# Residue replacements in a minibinder against a phosphatase-like domain

The target is the beta-lactamase hydrolase-like protein phosphatase-like domain-containing protein.

Target sequence: MTATVTPIDDKFCVAPQLRPEELADIARMGFRSVINNRPDGEGGAEQPQNALLESAASAAGIAYAYLPVNPRAIDQEAVDRMRKLVETLPTPILAFCRSGARSTALYRLAMEQAKGGQADV

Starting minibinder sequence: QNLFGKKLSEASKEERRELAKQFYEYFKKKFGEELAKKYEKLIFKFFDEIAERGYSTADILKEEDPDITDEEVFNVLDLIFKGFVKRLEAKQ

A model of the two together, with the target as the first chain:
């Protein structure tokens, strides 16, 4: 099973919901970090729990961060936390949620704000 | 509900002005009339010149969640607008 990835730029890609068994493939593709933007329970029983994905990432040698965000309630705190993850995690980074859209929005918001410097420059 | 029944990234200059008027009313409702008047010119400049990437981002979210409301879309555009204002104020 091969994860579907969409590049946003040369250091950051997004994907729909990952499964634990895909993390070995993610490592083989060269990704050094994974960000999970999908809150546990959003997709019901079929959605893999964050803890299982974190364990699979650890077993594959991939850095892992859980930043759950409701796509209808994106706020400045979520954008700030996303920016810090993008700035500190080993690249390339793969972020995922249900479809990749929320991860794309978060990344764009974080990077647009970074272009003008820090929020309180 | 979609603000124009189509992708925001395809908005004409006239539609962008209408979006700016609607955002001004959203901003006034959320933050008060005094602050809205203070930023009125910047809001219209933002929607005319800067917001295209914000429109694209909002379109991505609207495609994923068709039930997203105009207010929730404006929340995303507001996050981008605040960054724009901070960058302008930092240059002063």
């Amino acid at each position: 099973m091969t994860a579907t990835v969409t590049p946003i730029d040369d250091k950051f890609c997004v994907a729909p919901q990952l499964r634990p068994e895909e993390l070995a493939d993610i490592a083989r593709m060269g990704f050094r970090s994974v960000i999970n933007n999908r809150p546990d329970g959003e997709g019901g029983a079929e959605q893999p729990q964050n803890a299982l994905l974190e364990s699979a990432a650890s077993a594959a040698g991939i850095a892992y961060a859980y930043l759950p965000v409701n796509p209808r309630a994106i706020d400045q705190e979520a954008v700030d936390r996303m920016r810090k993850l993008v700035e500190t995690l080993p690249t390339p980074i793969l972020a995922f949620c249900r479809s990749g859209a929320r991860s794309t929005a978060l990344y764009r918001l974080a990077m647009e704000q970074a272009k003008g410097g820090q929020a309180d420059v | 509900q979609n603000l124009f029944g189509k992708k925001l990234s395809e908005a004409s200059k006239e539609e962008r002005r209408e979006l700016a008027k609607q955002f001004y009313e959203y901003f006034k409702k959320k933050f008060g009339e005094e602050l809205a008047k203070k930023y009125e010119k910047l809001i219209f400049k933002f929607f005319d010149e800067i917001a295209e990437r914000g429109y694209s981002t909002a379109d991505i979210l609207k495609e994923e969640d068709p039930d997203i409301t105009d207010e929730e879309v404006f929340n995303v555009l507001d996050l981008i607008f605040k960054g724009f204002v901070k960058r302008l104020e930092a240059k002063q």

Every structure and outcome described here is a computed prediction, and none comes from measurement.

## Trial 1: D65N and R87L

With D65N in a loop and R87L in helix 4, the variant is expected to bind about as well as the starting design, which remains the reference, the best design so far. Asn65 still touches target Arg72 and adds target Pro71, but a neutral amide cannot keep the salt bridge Asp65 makes with that arginine. Leu87 rests against target Gly116, as Arg87 does. The two effects may be small or may cancel.

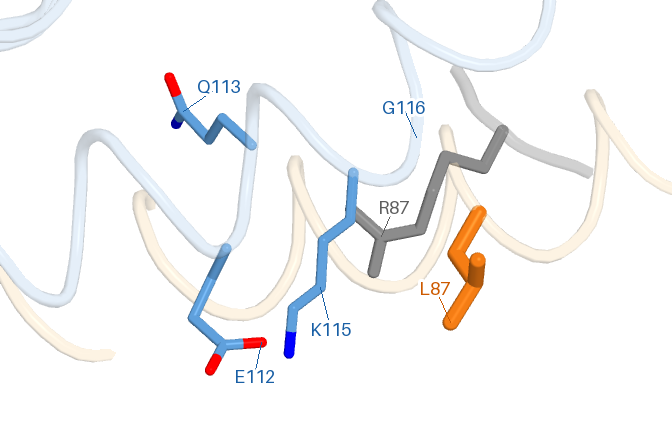
R87L near target Glu112, Gln113, Lys115 and Gly116, with the old side chain gray, the new one orange and target residues blue. In every panel, a dashed line is a polar contact in that particular model; some don't hold up in repeat predictions, and the text doesn't count them.

## Trial 2: R53H

The replacement R53H, in helix 2, leaves predicted binding essentially unchanged and is not kept. Arg53 forms a salt bridge with target Glu112 but also lies near the positive target Lys115, whereas His53 makes no lasting contact. Losing an attraction and a repulsion together may explain the even result.

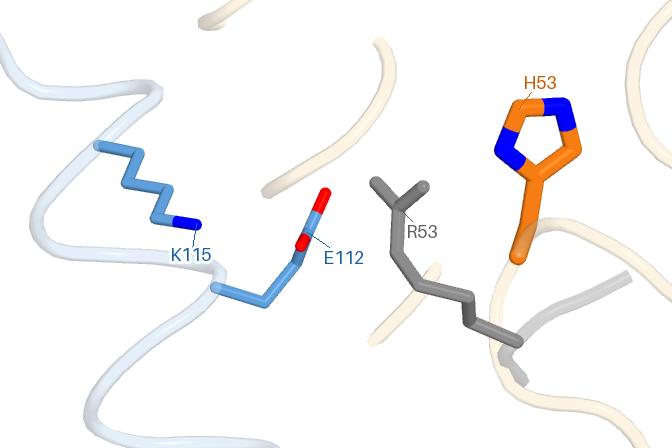
R53H beside target Glu112 and Lys115.

## Trial 3: E64M and D65E

Combining E64M in helix 3 with D65E in the following loop is expected to give a weaker binder, so the reference stands. Glu64 forms a salt bridge with target Arg98 and a hydrogen bond with target Ser99, while Asp65 pairs with target Arg72. The variant cannot be placed reliably on the target. Methionine's lack of a carboxylate is a plausible cause, although the longer acid at position 65 could contribute.

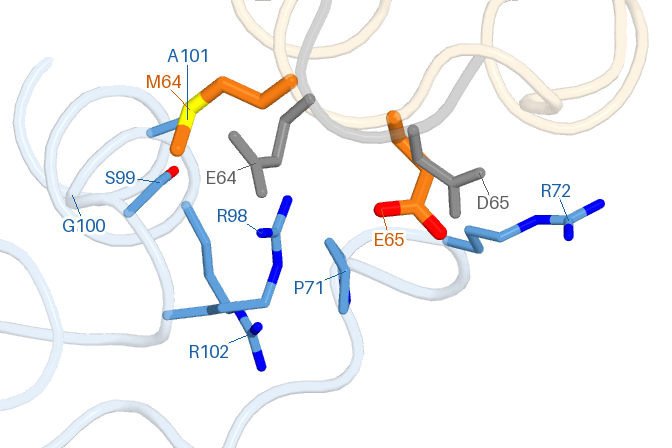
E64M and D65E, laid onto the reference pose, with target Pro71, Arg72 and Arg98 through Arg102.

## Trial 4: S12T

S12T is expected to make the binder neither stronger nor weaker, and is set aside. Neither serine nor threonine at this loop position stays in contact with the target, so the added methyl group probably has nothing to engage.

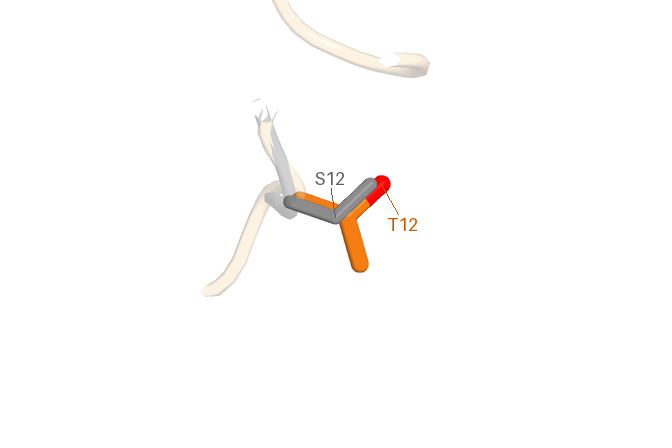
S12T, with no target residue close enough to be drawn.

## Trial 5: I60D

The variant carrying I60D, in helix 3, is expected to be a stronger binder and becomes the reference. Both Ile60 and Asp60 lie against target Ala101, so that contact alone does not explain the gain. Nearby, binder Glu64 acquires a contact with target Pro71 and a hydrogen bond to the backbone of target Arg98. An extra acid may suit this arginine-rich region, although Asp60 shows no salt bridge in this model.

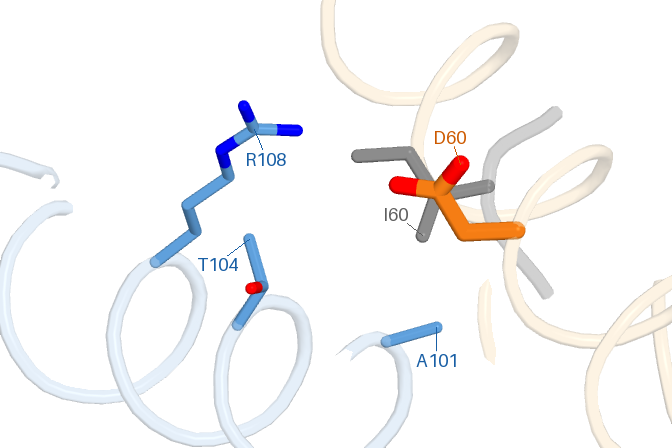
I60D with target Ala101, Thr104 and Arg108.

## Trial 6: E64Q

A far weaker binder is expected from E64Q, which is discarded. In the reference, Glu64 hydrogen-bonds to the backbone of target Arg98 and Ser99 and to the Ser99 side chain, and forms a salt bridge with target Arg102. With Gln64, no dependable binding arrangement emerges. Glutamine has nearly the same shape and can still form hydrogen bonds, which suggests that the negative charge itself matters.

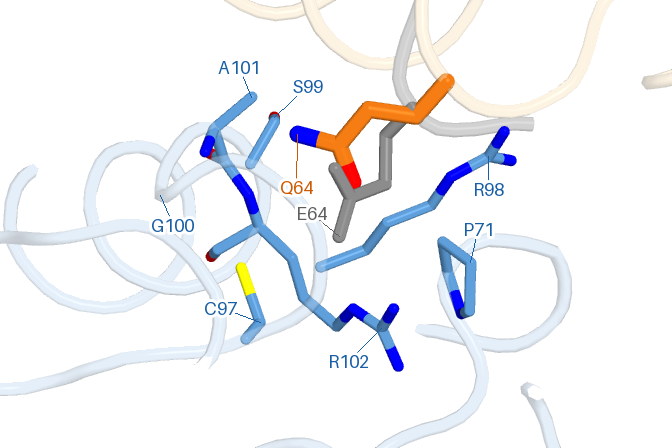
E64Q, superimposed on the reference pose, with target Pro71 and Cys97 through Arg102.

## Trial 7: K29E and I80E

Together, K29E in helix 1 and I80E in helix 4 are expected to make a stronger binder, and both join I60D in the reference. Position 29 has no persistent target contact before or after, and Glu80 touches target Leu109 just as Ile80 does. The new contacts arise elsewhere: binder Tyr55 meets target Arg108, and binder Asp60 reaches target Thr104 and Ala105. A more negative binder may complement the target's arginines, but neither replacement can be credited separately.

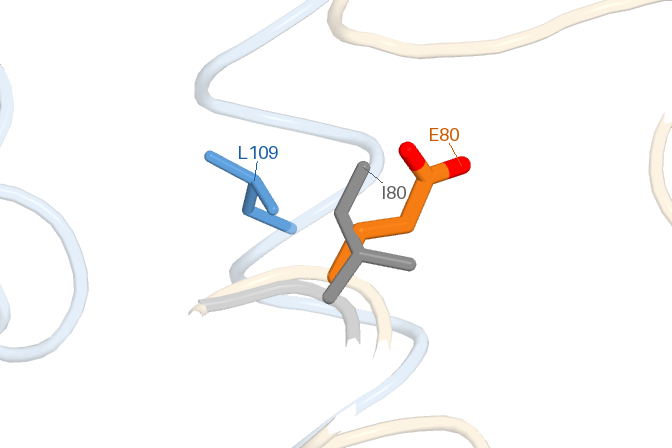
I80E next to target Leu109.

## Trial 8: D60P and E64R

D60P and E64R, both in helix 3, yield what is expected to be a much weaker binder, and neither is retained. Asp60 now has a salt bridge to target Arg108 in the reference, whereas Pro60 touches only target Ala101. Arg64 keeps a hydrogen bond from its backbone to target Arg98 but loses the glutamate's other polar contacts. A positive charge near target Arg102 and a proline that disturbs the helix could each do harm.

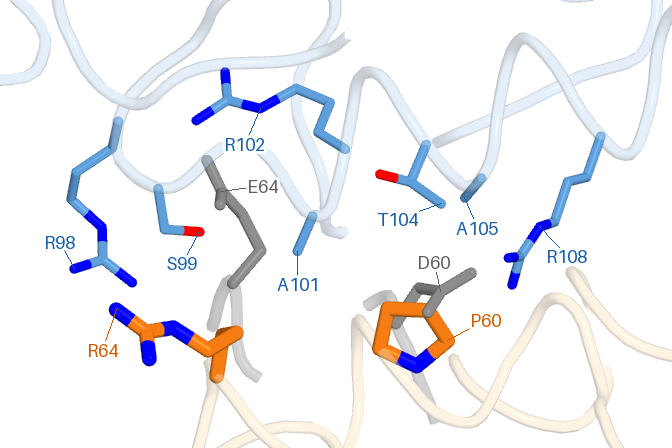
E64R and D60P with target residues including Arg98, Ser99, Arg102 and Arg108.

## Trial 9: E64Y

With E64Y, the design is expected to be a far weaker binder, leaving the reference in place. Tyr64 only leans on target Ala101, without the glutamate's hydrogen bonds or salt bridge. Binder Asp60 and Leu61 also lose contacts, suggesting that the bulky ring does not fit the glutamate's site and displaces its neighbors.

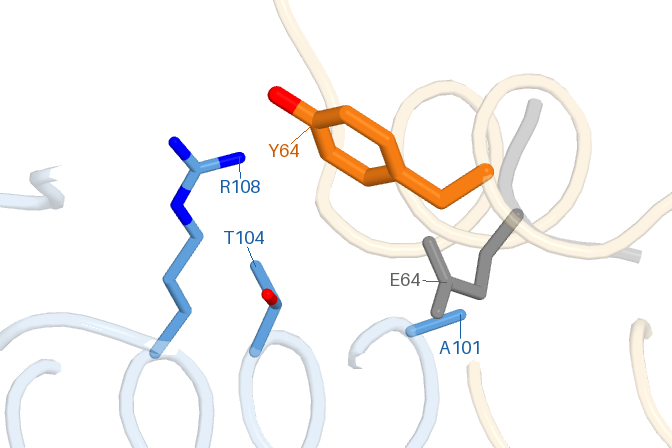
E64Y, with the old binder laid onto the new pose, near target Ala101, Thr104 and Arg108.

## Trial 10: L79H

L79H, in helix 4, is expected to weaken the binder greatly and is dropped. Binder Leu79 nestles against target Ile74, Asp75, Gln76 and Leu109. Histidine gains a hydrogen bond to target Gln76 but loses both hydrophobic partners, Ile74 and Leu109. The new polar bond apparently cannot repay the loss of nonpolar packing.

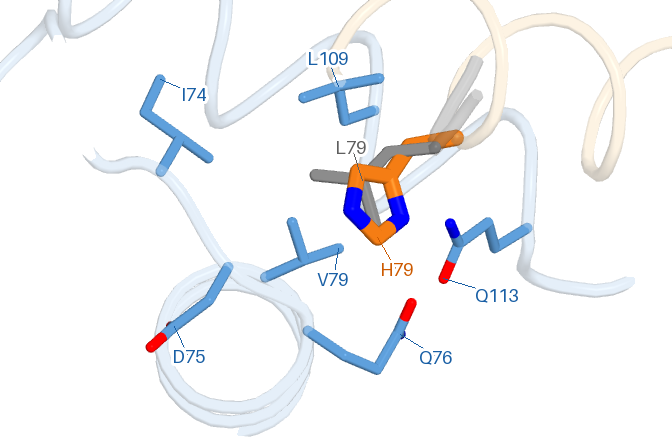
L79H among target Ile74, Asp75, Gln76, Val79, Leu109 and Gln113.

## Trial 11: Y55F and E64N

Pairing the loop replacement Y55F with E64N is expected to produce a weaker binder, so the reference is unchanged. Phe55 only grazes target Arg108, against which Tyr55 rests. Asn64 retains a hydrogen bond to target Ser99 but, being shorter and neutral, lacks the bonds to the target backbone and the salt bridge to target Arg102. Earlier trials point toward position 64 as the cause, though Y55F may share in it.

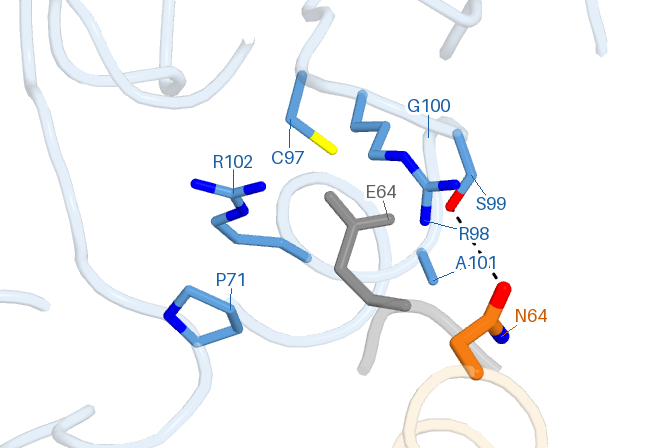
E64N with target Pro71 and Cys97 through Arg102.

## Trial 12: K82T

Predicted binding stays about level with K82T, in helix 4, and the replacement is not adopted. Lys82 hydrogen-bonds to target Gln76, while the shorter Thr82 merely brushes target Gln113. The lost bond seems to be worth little, as is common when water can satisfy the same polar groups.

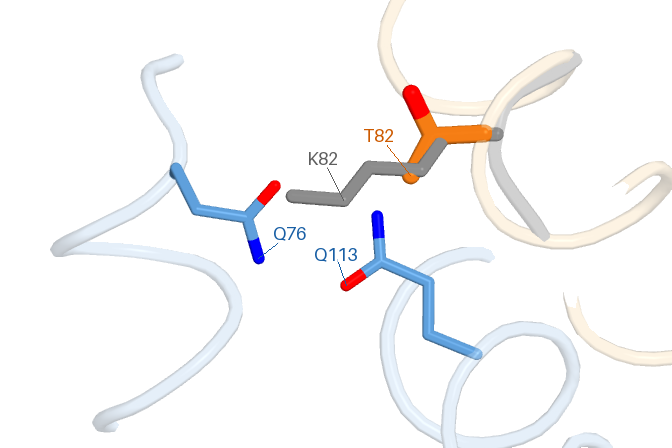
K82T near target Gln76 and Gln113.

## Trial 13: K82F

The K82F variant is expected to be a comparable binder, and the reference keeps its lysine. Phe82 gives up the hydrogen bond to target Gln76 and finds no stable partner on the target. Since both a small polar residue and a large aromatic one are tolerated, this position appears to contribute little.

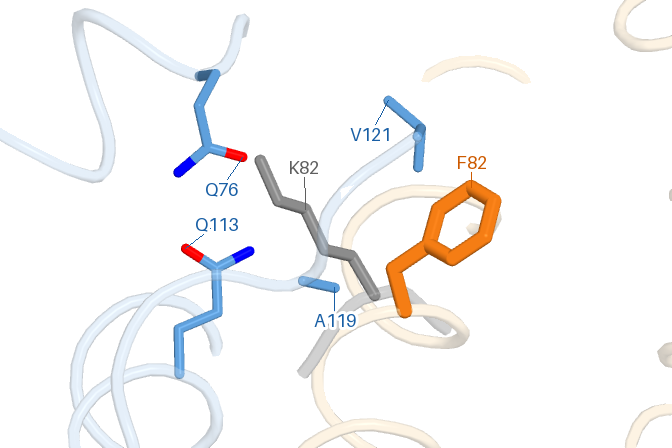
K82F with target Gln76, Gln113, Ala119 and Val121.

## Trial 14: T57S

A stronger binder is expected from T57S, in helix 3, and this replacement is carried into the reference. Ser57 preserves the threonine's contacts with target Ala105 and Leu109 and adds a hydrogen bond to the backbone of that alanine. Removing the methyl group may free the hydroxyl to take a better orientation. Binder Asp65 also picks up a contact with target Pro71.

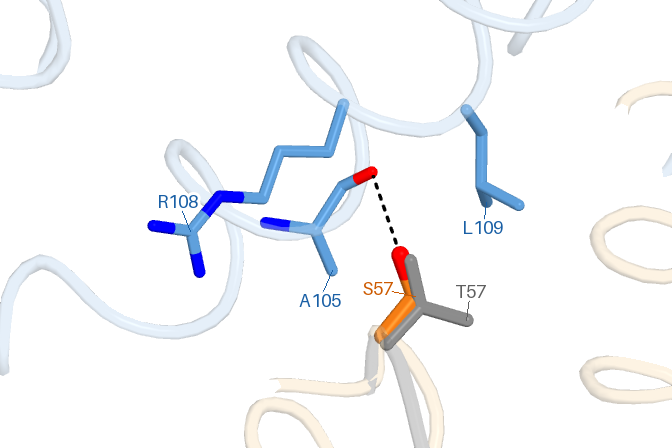
T57S beside target Ala105, Arg108 and Leu109.

## Trial 15: Y55E and L79V

The design with Y55E and L79V is expected to be a much weaker binder, and both replacements are dropped. Glu55 keeps the tyrosine's contact with target Arg108 and adds a salt bridge to it. Binder Val79 touches target Asp75 and Leu109 but no longer reaches target Ile74 or Gln76 as leucine does. The shorter, branched side chain probably costs more than the new charge pair provides, although the two are not tested apart.

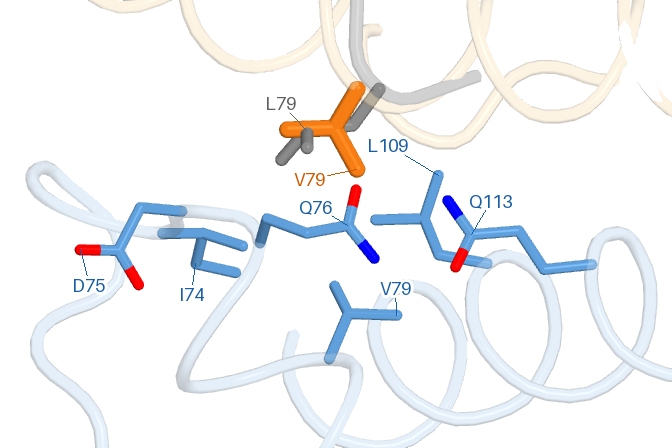
L79V with target residues including Ile74, Asp75, Gln76 and Leu109.

## Trial 16: L79Q and K82S

L79Q with K82S is expected to give a far weaker binder, so the reference holds. Gln79 hydrogen-bonds to the backbone of target Ile74 but loses the leucine's packing against target Ile74 and Gln76. Ser82 lacks the lysine's hydrogen bond to that glutamine. Because position 82 tolerates other replacements, the polar side chain at binder position 79 is the likelier cause.

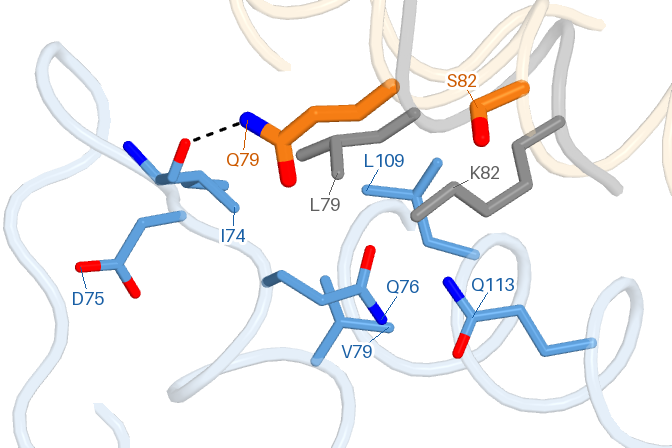
L79Q and K82S near target Ile74, Asp75, Gln76, Val79, Leu109 and Gln113.

## Trial 17: L79T

On its own, L79T is expected to make a much weaker binder and is not kept. Where leucine fits closely against target Ile74, Asp75 and Gln76, threonine makes only glancing contact. This single replacement supports the idea that the site needs both the reach and the nonpolar character of leucine.

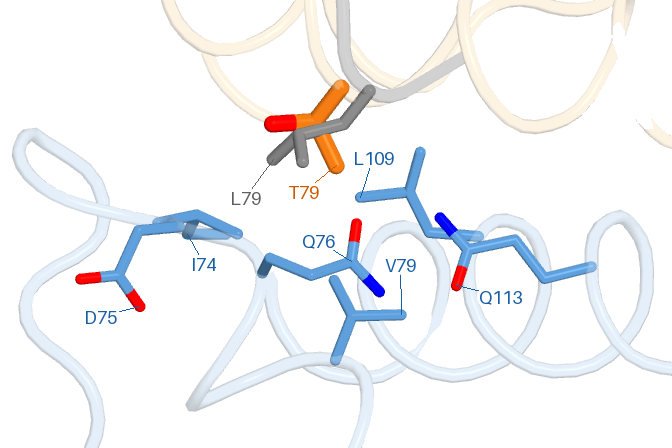
L79T with target residues including Ile74, Asp75, Gln76 and Gln113.

## Trial 18: E64Y

E64Y, now made on the reference containing Ser57, is again expected to be a far weaker binder and is rejected. Tyr64 touches target Ser99 and Ala101 but reproduces none of the glutamate's polar bonds. Binder Arg53 and Asp65 gain salt bridges to target Glu112 and Arg72, respectively, which evidently do not compensate.

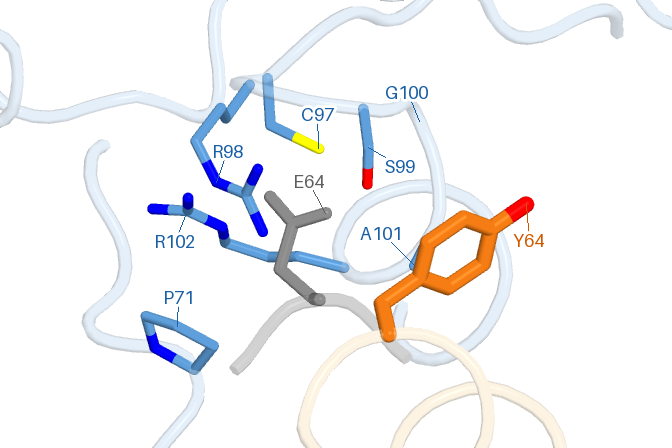
E64Y beside target Pro71 and Cys97 through Arg102.

## Trial 19: E64P

The replacement E64P is expected to yield a weaker binder, and the reference stays. Pro64 contacts only target Ala101, and neighboring binder Glu63 loses the hydrogen bond from its backbone to target Arg98. Proline removes the carboxylate and may also distort the end of helix 3. The contacts do not clearly explain why the penalty is smaller than for tyrosine.

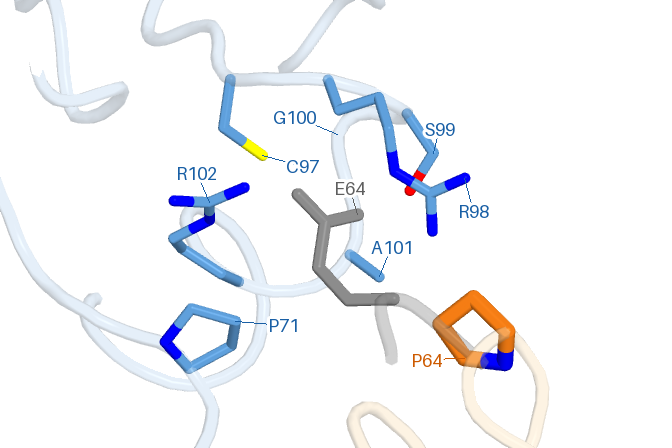
E64P near target Pro71 and Cys97 through Arg102.

## The final design

The best design overall is the reference from trial 14, which carries K29E, T57S, I60D and I80E. It is expected to be a far stronger binder than the starting design, and its interface is modelled with confidence.

Final sequence: QNLFGKKLSEASKEERRELAKQFYEYFKEKFGEELAKKYEKLIFKFFDEIAERGYSSADDLKEEDPDITDEEVFNVLDLEFKGFVKRLEAKQ

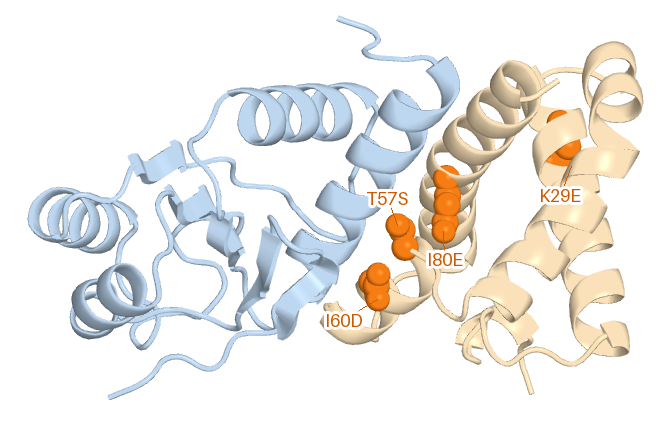
The whole final complex, with the target pale blue, the binder pale orange and the side chains that differ from the start as orange spheres.

## What this target wants from a binder

The predictions favor two anchors of different chemistry. One is glutamate at binder position 64, which hydrogen-bonds to the target loop at Arg98 and Ser99 and pairs with target Arg102. Every variant lacking it fares worse, even the closely similar glutamine. The other is leucine at binder position 79, seated against target Ile74, Asp75 and Gln76 and close to Leu109. All variants with a shorter or more polar residue there are predicted to bind much more weakly, even when they gain a hydrogen bond.

Around these anchors, the predictions prefer serine at binder position 57, where its hydroxyl can reach the backbone of target Ala105, and aspartate at position 60, which pairs with target Arg108 in the final model. Glutamates at binder positions 29 and 80 are favored as a pair, with their separate roles unresolved. Binder positions 12, 53 and 82 appear indifferent to the single replacements tried.

The changes to avoid, by these predictions, are removing or reversing the charge of binder Glu64 and trading the close nonpolar fit of binder Leu79 for a smaller or polar side chain. Salt bridges gained elsewhere do not rescue either loss in these trials.